Engineer: What is the target, and where does the binder sit on it?

Analyst: It is small nuclear ribonucleoprotein E from Albugo laibachii Nc14. The binder, a nanobody, covers a helix and the neighbouring strands and loops. All structures and outcomes here are computed, and none has been tested experimentally.

Engineer: The target sequence is MSTRVQKPMTQPINLMFRFLQNKARVQIWLYEQTQTRIEGRIMGFDEYMNIVLDEAEEVDVKKAKRAPLGRILLKGDTITLMMSIDGSTRA

The starting nanobody, numbered sequentially rather than by an antibody scheme, is QVQLQESGGGLVQPGGSLRLSCAASGSTISNTAHGWYRQAPGKQRELVAAILPNGRTGYADSVKGRFTISRDNAKNTVYLQMNSLKPEDTAVYYCTAFIMSEAEEYWGQGTQVTVSS

This is the structural model for those sequences.
Amino acid sequence: MSTRVQKPMTQPINLMFRFLQNKARVQIWLYEQTQTRIEGRIMGFDEYMNIVLDEAEEVDVKKAKRAPLGRILLKGDTITLMMSIDGSTRA
Amino acid sequence: QVQLQESGGGLVQPGGSLRLSCAASGSTISNTAHGWYRQAPGKQRELVAAILPNGRTGYADSVKGRFTISRDNAKNTVYLQMNSLKPEDTAVYYCTAFIMSEAEEYWGQGTQVTVSS
């Protein structure tokens, strides 16, 4: 029987704070969903990496298609990896 | 509905200190993330400090080492201790609360901090 237990945040809070402060758009890889990524702007998070994203999009990796999701909550136990995708922009 | 009320702003000389308070009502702050934003005239609002439900904190580089966010769960109040104040810190300071279960952010009305001789 597989039981998911929420774990405390594994990334340093200062990284998550910088994402929030910079209004960074992030790409999120989902547990057991390798064909789909979620992108969005972090609105808030807690110590278990439950994250509210605004302006979120579902990204189909193979087809490079995007579907708008609006504002969503992602449970921290569904997140495998998170990365900023705003790194190519110069202010 | 969460209501936030800031207090403790005012006029202070450069190098001085102020302590802002943010009293919350309508919900407890023990399961809530809080932040302090500031907005100077003609500038965009910026996040200067945040505190997670477990007490972890984060700060903007411009205030790190000078400002400290904290909270008192018994008083349902969040604080921003501001030391070594500079004229550049002059702004309206806003307290925020982010409630994960509601996916909602609440804002106070703001309190003015003015740093000048």

Each round edits the best nanobody so far, the parent sequence. First comes P53G in CDR2, where proline rests against target Glu47. Is the variant worse at binding?

Analyst: No, it is predicted to be better, and becomes the parent sequence. Gly53 only grazes Glu47, so the benefit may come from freeing the backbone of proline's rigid ring.

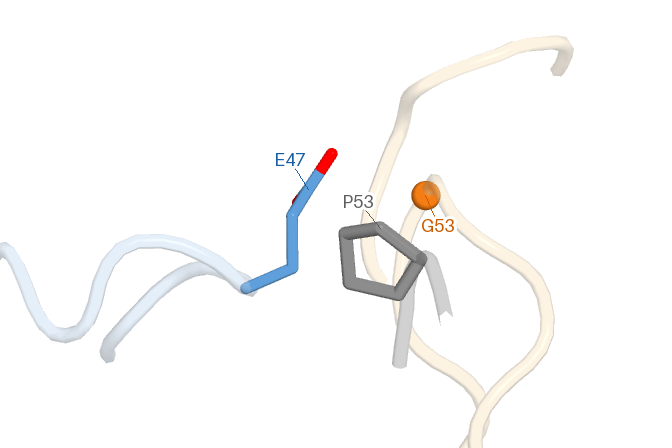
P53G beside target Glu47, with the old side chain gray, the new one orange and target residues blue. Dashes in these pictures mark polar contacts in a single prediction; the description keeps to bonds found in a majority of the models.

Engineer: In CDR3, Met100 lies against target Phe45, Asp46, Asn50 and Val52. Does M100L disrupt association?

Analyst: Yes, predicted association is disrupted, so methionine stays. Leucine keeps Asn50 and finds target Leu73 but loses the others, although binder Gly53 gains a backbone hydrogen bond to target Glu47. In this parent, the shorter, branched chain probably fills the site less well.

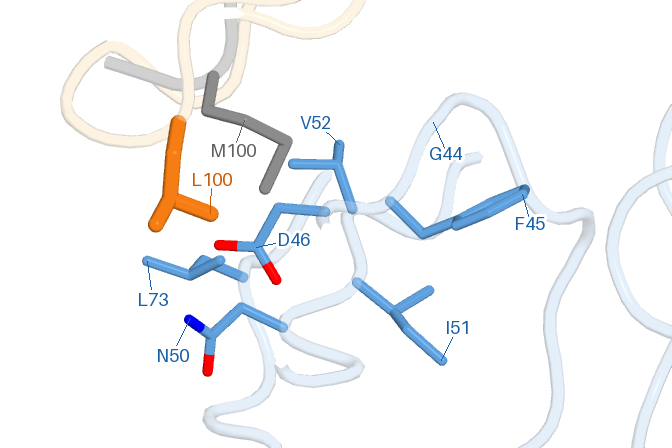
M100L with target Phe45, Asp46, Asn50, Val52 and Leu73.

Engineer: Next is L52Y/T57V/F98M/E104W. In CDR2, Leu52 touches target Ile13, Phe45 and Glu47, and Thr57 brushes Asn14. In CDR3, Phe98 covers target Met43, Gly44 and Val52, and Glu104 forms a salt bridge with Arg71. Could this tighten the hold?

Analyst: No, the predicted hold is far looser, and the set is dropped. No reliable complex emerges. Disturbing two hydrophobic contacts while removing a salt bridge may be too much, but no single swap can be blamed.

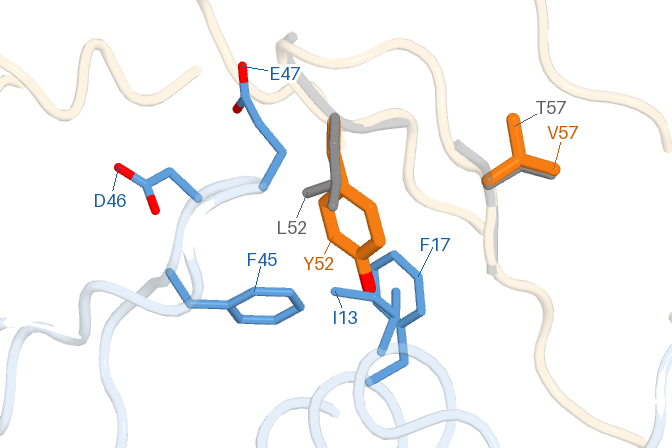
L52Y/T57V overlaid on the parent's pose, near target Ile13, Phe17, Phe45 and Glu47.

Engineer: A50I/L52E/T57M/M100N changes Leu52, Thr57 and Met100 again, plus CDR2's Ala50, which meets target Phe17. Keep, cut, or indifferent?

Analyst: Cut; predicted binding worsens greatly. The binder has no dependable placement. Plausibly, the polar replacements give up hydrophobic burial, and Glu52 would bring negative charge near target Asp46 and Glu47.

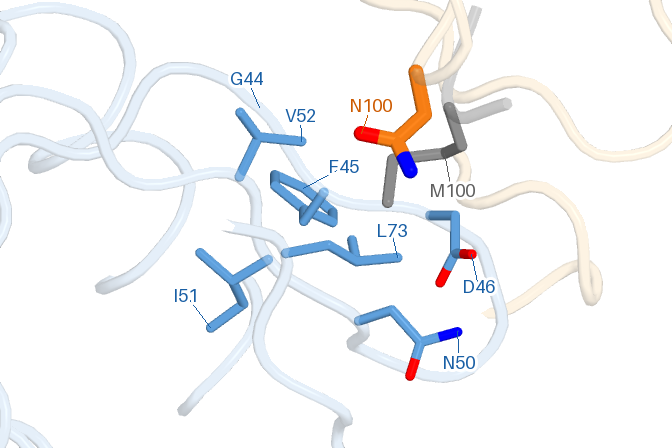
M100N with target Phe45, Asp46, Asn50 and Val52.

Engineer: CDR2's Asn54 leans on target Glu47. Is N54D worse at binding?

Analyst: No, it is predicted to be about equivalent, and the parent sequence stands. The similarly shaped aspartate keeps the contact, and binder Arg56 gains a hydrogen bond to Glu47's backbone, perhaps offsetting the cost of neighbouring acids.

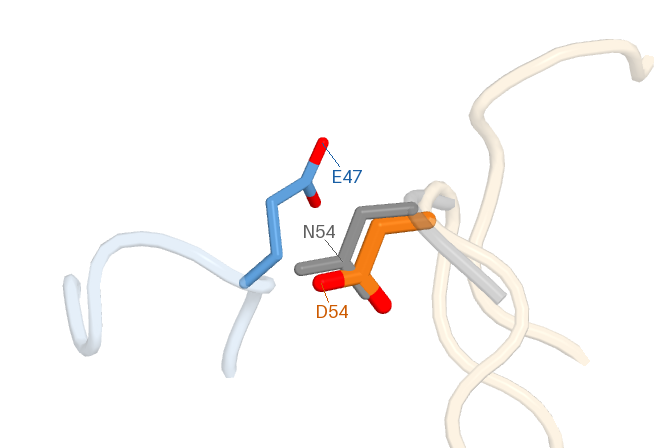
N54D beside target Glu47.

Engineer: CDR2's Gly58 scarcely reaches target Phe17, while our Glu104 pairs with target Arg71. Does G58H/E104D disrupt association?

Analyst: Yes, modelled association weakens, so neither is kept. His58 settles against Phe17 and Asp104 retains the salt bridge, but binder Met100 loses target Val52. The shorter acid might tug CDR3 out of place, though the swaps cannot be separated.

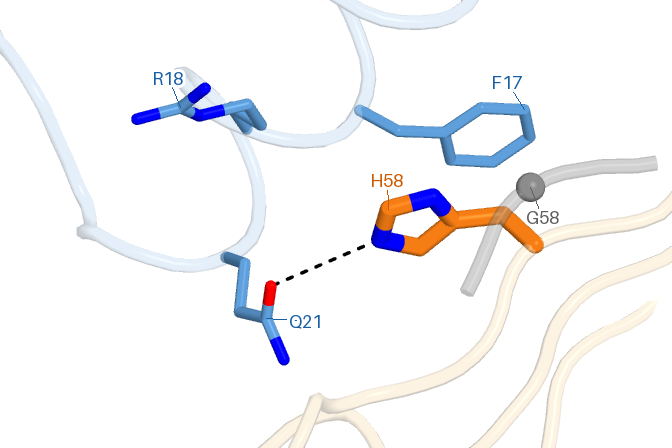
G58H with target Phe17, Arg18 and Gln21.

Engineer: CDR3's Ala103 touches target Val52 and makes a backbone hydrogen bond to Arg71. Could A103F give a tighter hold?

Analyst: No, a looser hold is predicted, and alanine stays. Phenylalanine preserves both interactions and spreads over target Arg71, Ile72 and Leu73, while binder Asp61 gains a salt bridge to target Arg18. These added contacts leave the decline unexplained.

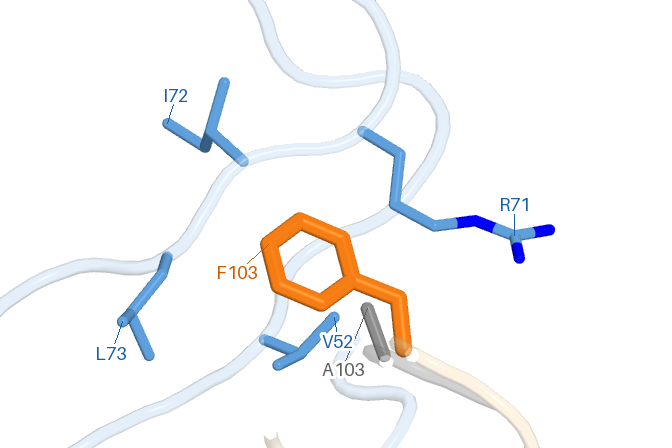
A103F with target Val52, Arg71, Ile72 and Leu73.

Engineer: What is your call on G58Y, at that glycine just skimming target Phe17?

Analyst: Keep; predicted binding improves, giving a new parent sequence. Tyr58 lies against target Asn14 and Phe17, although framework Leu47 loses target Leu20. The ring likely covers helix surface that glycine leaves exposed.

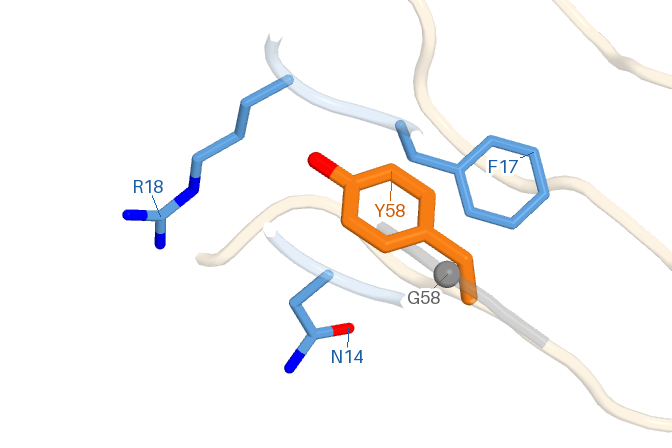
G58Y with target Asn14, Phe17 and Arg18.

Engineer: Back to our Ala103, beside target Val52 and Arg71. Is A103R worse at binding?

Analyst: Yes, it is predicted to be far worse and is discarded. No trustworthy binding arrangement appears. A long positive side chain next to Arg71 may be hard to accommodate in this parent.

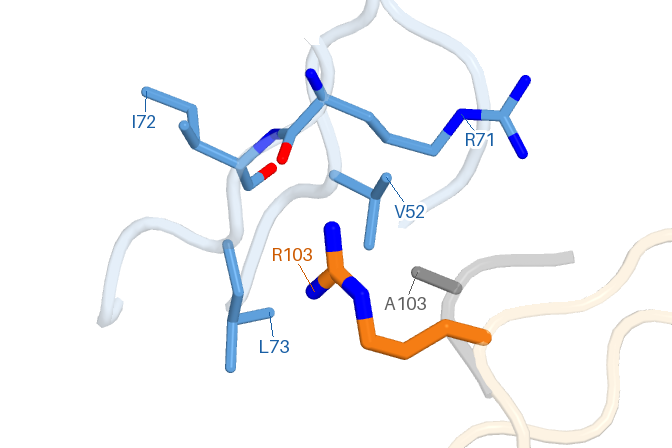
A103R overlaid on the parent's pose, near target Val52, Arg71, Ile72 and Leu73.

Engineer: A33M/M100L/A103R/E105T combines two familiar swaps with changes at CDR1's Ala33, which grazes target Phe45, and CDR3's Glu105, which has no lasting contact. Does it disrupt association?

Analyst: No, predicted association is promoted, and all four carry forward. Met33 reaches target Phe17, Leu20, Gly44 and Phe45. Leu100 meets target Asn50 and Leu73, Arg103 lies along Val52 and Arg71 with the backbone bond intact, and Thr105 brushes Met43. Binder Tyr58 trades target Asn14 for a hydrogen bond to Gln21, and framework Arg45 gains a backbone bond to target Lys23.

M100L and A103R each lost alone, so context matters. Met33 bridging helix and strand is a plausible explanation, but it is not isolated.

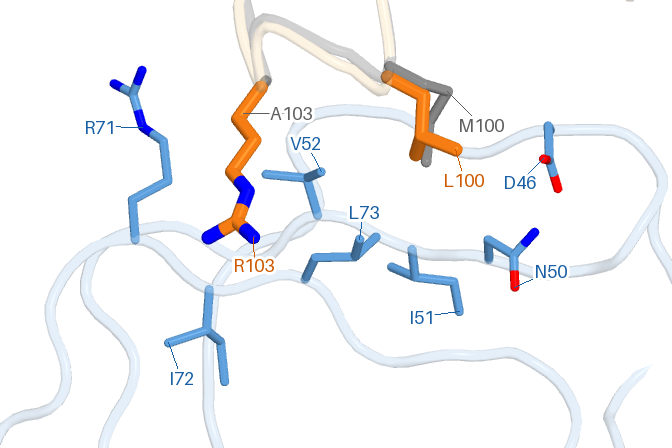
M100L/A103R with target Asn50, Val52, Arg71 and Leu73.

Engineer: In CDR1, neither Asn31 nor Thr32 touches the target consistently. Could N31I/T32N tighten the hold?

Analyst: Yes, a tighter hold is predicted, and both join the parent sequence. Asn32 reaches target Asp46, Ile31 makes no regular contact, and binder Phe98 loses target Met43. A small amide may suit that acidic edge, though Ile31 could also help shape the loop.

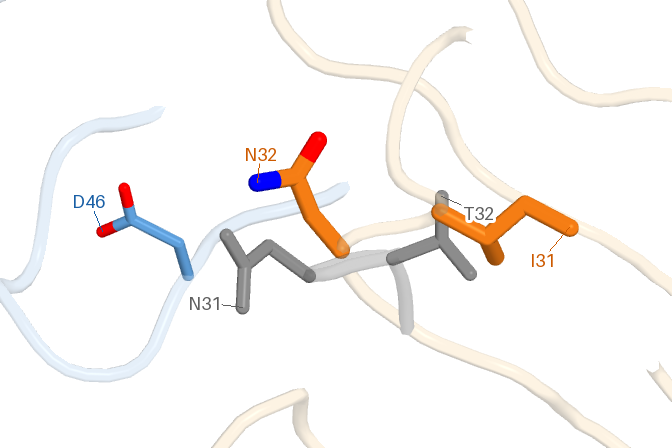
N31I/T32N near target Asp46.

Engineer: Now Y58V/F98V/L100H/T105F. Our Tyr58 holds target Phe17 and Gln21, Phe98 covers Gly44, Phe45 and Val52, Leu100 meets Asn50 and Leu73, and Thr105 skims Met43. Your call?

Analyst: Cut; predicted binding worsens. His100 gains contacts, including a hydrogen bond to target Asp46, and Phe105 rests on Met43. But Val58 keeps only Phe17, Val98 keeps only Gly44, and binder Met33 and Leu52 both leave Phe17. Shrinking two aromatics probably outweighs the gains.

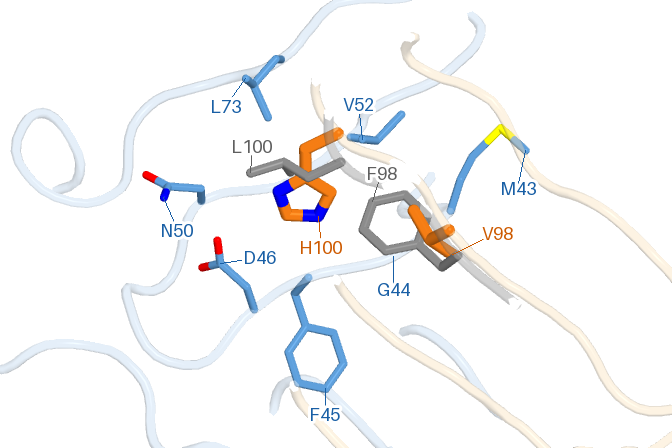
F98V/L100H with target Gly44, Phe45, Asp46, Asn50 and Val52.

Engineer: Our Asn32 sits against target Asp46. Is N32Y worse at binding?

Analyst: Yes, far worse in the prediction, so asparagine stays. Tyrosine still touches Asp46, so the contacts do not explain it. The ring may be too bulky here.

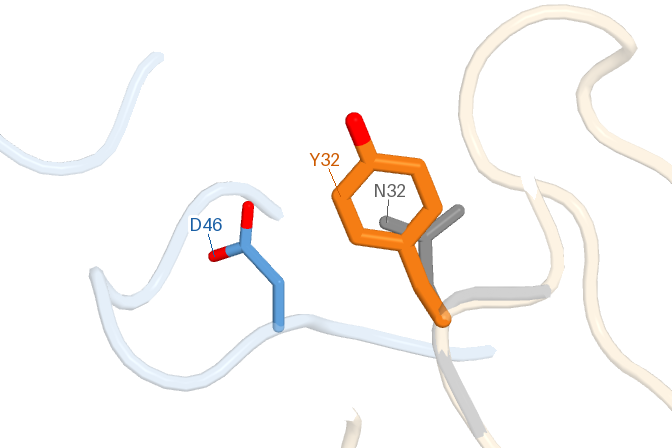
N32Y beside target Asp46.

Engineer: Our Leu52 spans target Phe17, Phe45, Asp46 and Glu47, and Asn54 also meets Glu47. Does L52G/N54S disrupt association?

Analyst: Yes, predicted association suffers severely, and the pair is dropped. Ser54 hydrogen-bonds to Glu47, but Gly52 hardly reaches it, and the nanobody repositions. Binder Asn32, Met33 and Arg45 lose target Asp46, Leu20 and Lys23, respectively. Removing leucine likely leaves a gap that polar bonds cannot repay.

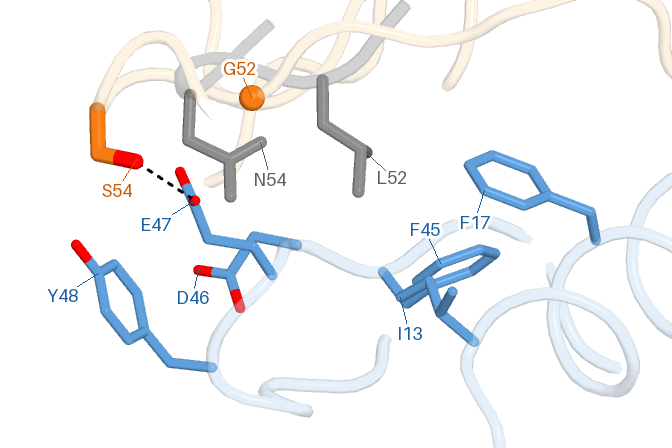
L52G/N54S with target Phe17, Phe45, Asp46 and Glu47.

Engineer: M33Y/L52H/G53E/R103M replaces that leucine too. Our Met33 touches target Phe17, Leu20 and Phe45, Gly53 grazes Glu47, and Arg103 lines Val52, Arg71 and Leu73. Could it tighten the hold?

Analyst: No, the computed hold is much looser, so the parent sequence remains. Tyr33 and Met103 retain their predecessors' contacts. His52 hydrogen-bonds to Glu47's backbone but loses Phe17, Glu53 sits close to the like-charged Glu47, and binder Arg45 loses target Lys23. Repulsion and poorer hydrophobic cover may both contribute.

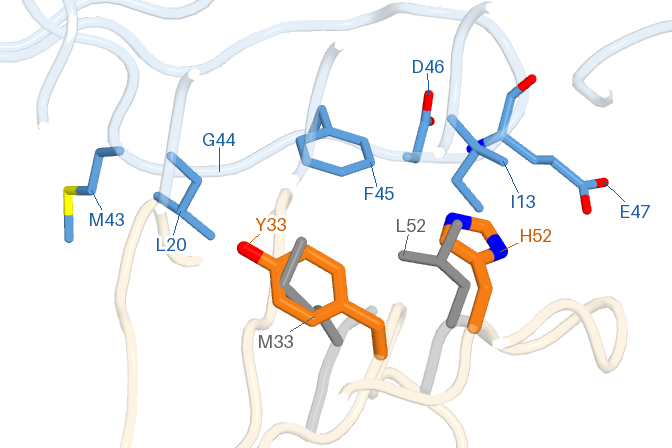
M33Y/L52H with target Ile13, Leu20, Phe45, Asp46 and Glu47.

Engineer: G53S/R56N/L100R/R103V revisits Gly53, Leu100 and Arg103, and changes CDR2's Arg56, which rests on target Ile13. Keep, cut, or indifferent?

Analyst: Cut; predicted binding worsens sharply. Ser53 hydrogen-bonds to target Glu47 and Arg100 forms a salt bridge with Asp46, but Asn56 nearly lets go of Ile13 and Val103 loses Leu73. The new polar pairs may not cover the cost of shedding water and losing nonpolar contact.

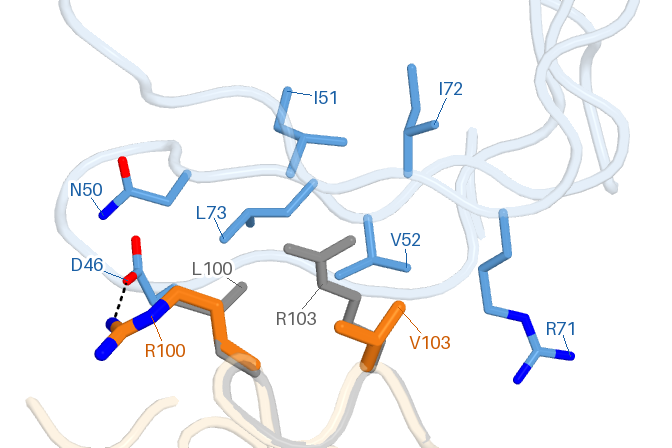
L100R/R103V with target Asp46, Asn50, Val52, Arg71 and Leu73.

Engineer: Which design comes out best overall?

Analyst: The one from round eleven, carrying N31I/T32N/A33M/P53G/G58Y/M100L/A103R/E105T. It has a confidently modelled interface and is predicted to bind far better than the start.

Its sequence is QVQLQESGGGLVQPGGSLRLSCAASGSTISINMHGWYRQAPGKQRELVAAILGNGRTYYADSVKGRFTISRDNAKNTVYLQMNSLKPEDTAVYYCTAFILSERETYWGQGTQVTVSS

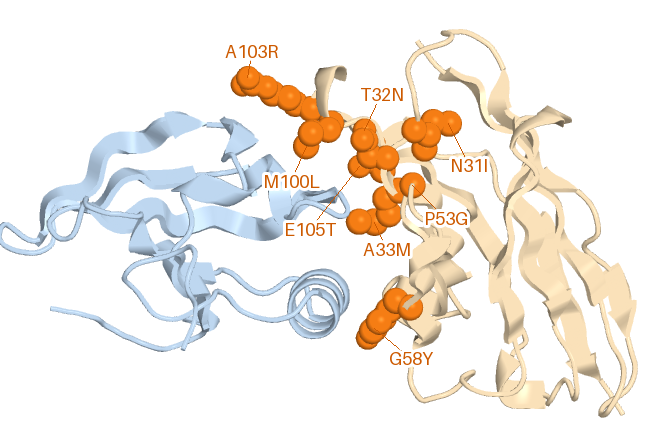
The final complex, with the target pale blue, the binder pale orange and changed side chains as orange spheres.

Engineer: So what does this target want from a binder?

Analyst: The predictions favor hydrophobic cover over target Phe17, Leu20, Phe45 and Val52, supplied by binder Met33, Leu52 and Phe98, with Tyr58 against the helix. Beside target Asp46 and Glu47, they favor a compact polar residue at binder position 32 and glycine at 53. Around target Arg71 and Leu73, the best design uses the Glu104 salt bridge, a backbone bond from position 103, and Leu100 and Arg103, which help or are tolerated only alongside other swaps.

They disfavor tyrosine at binder position 32 and phenylalanine at 103, at least in the parents tried. Combined swaps also caution against replacing Leu52, shrinking Phe98 or Tyr58, and putting an acid at 53. Extra hydrogen bonds and salt bridges do not rescue predicted binding when the hydrophobic cover thins.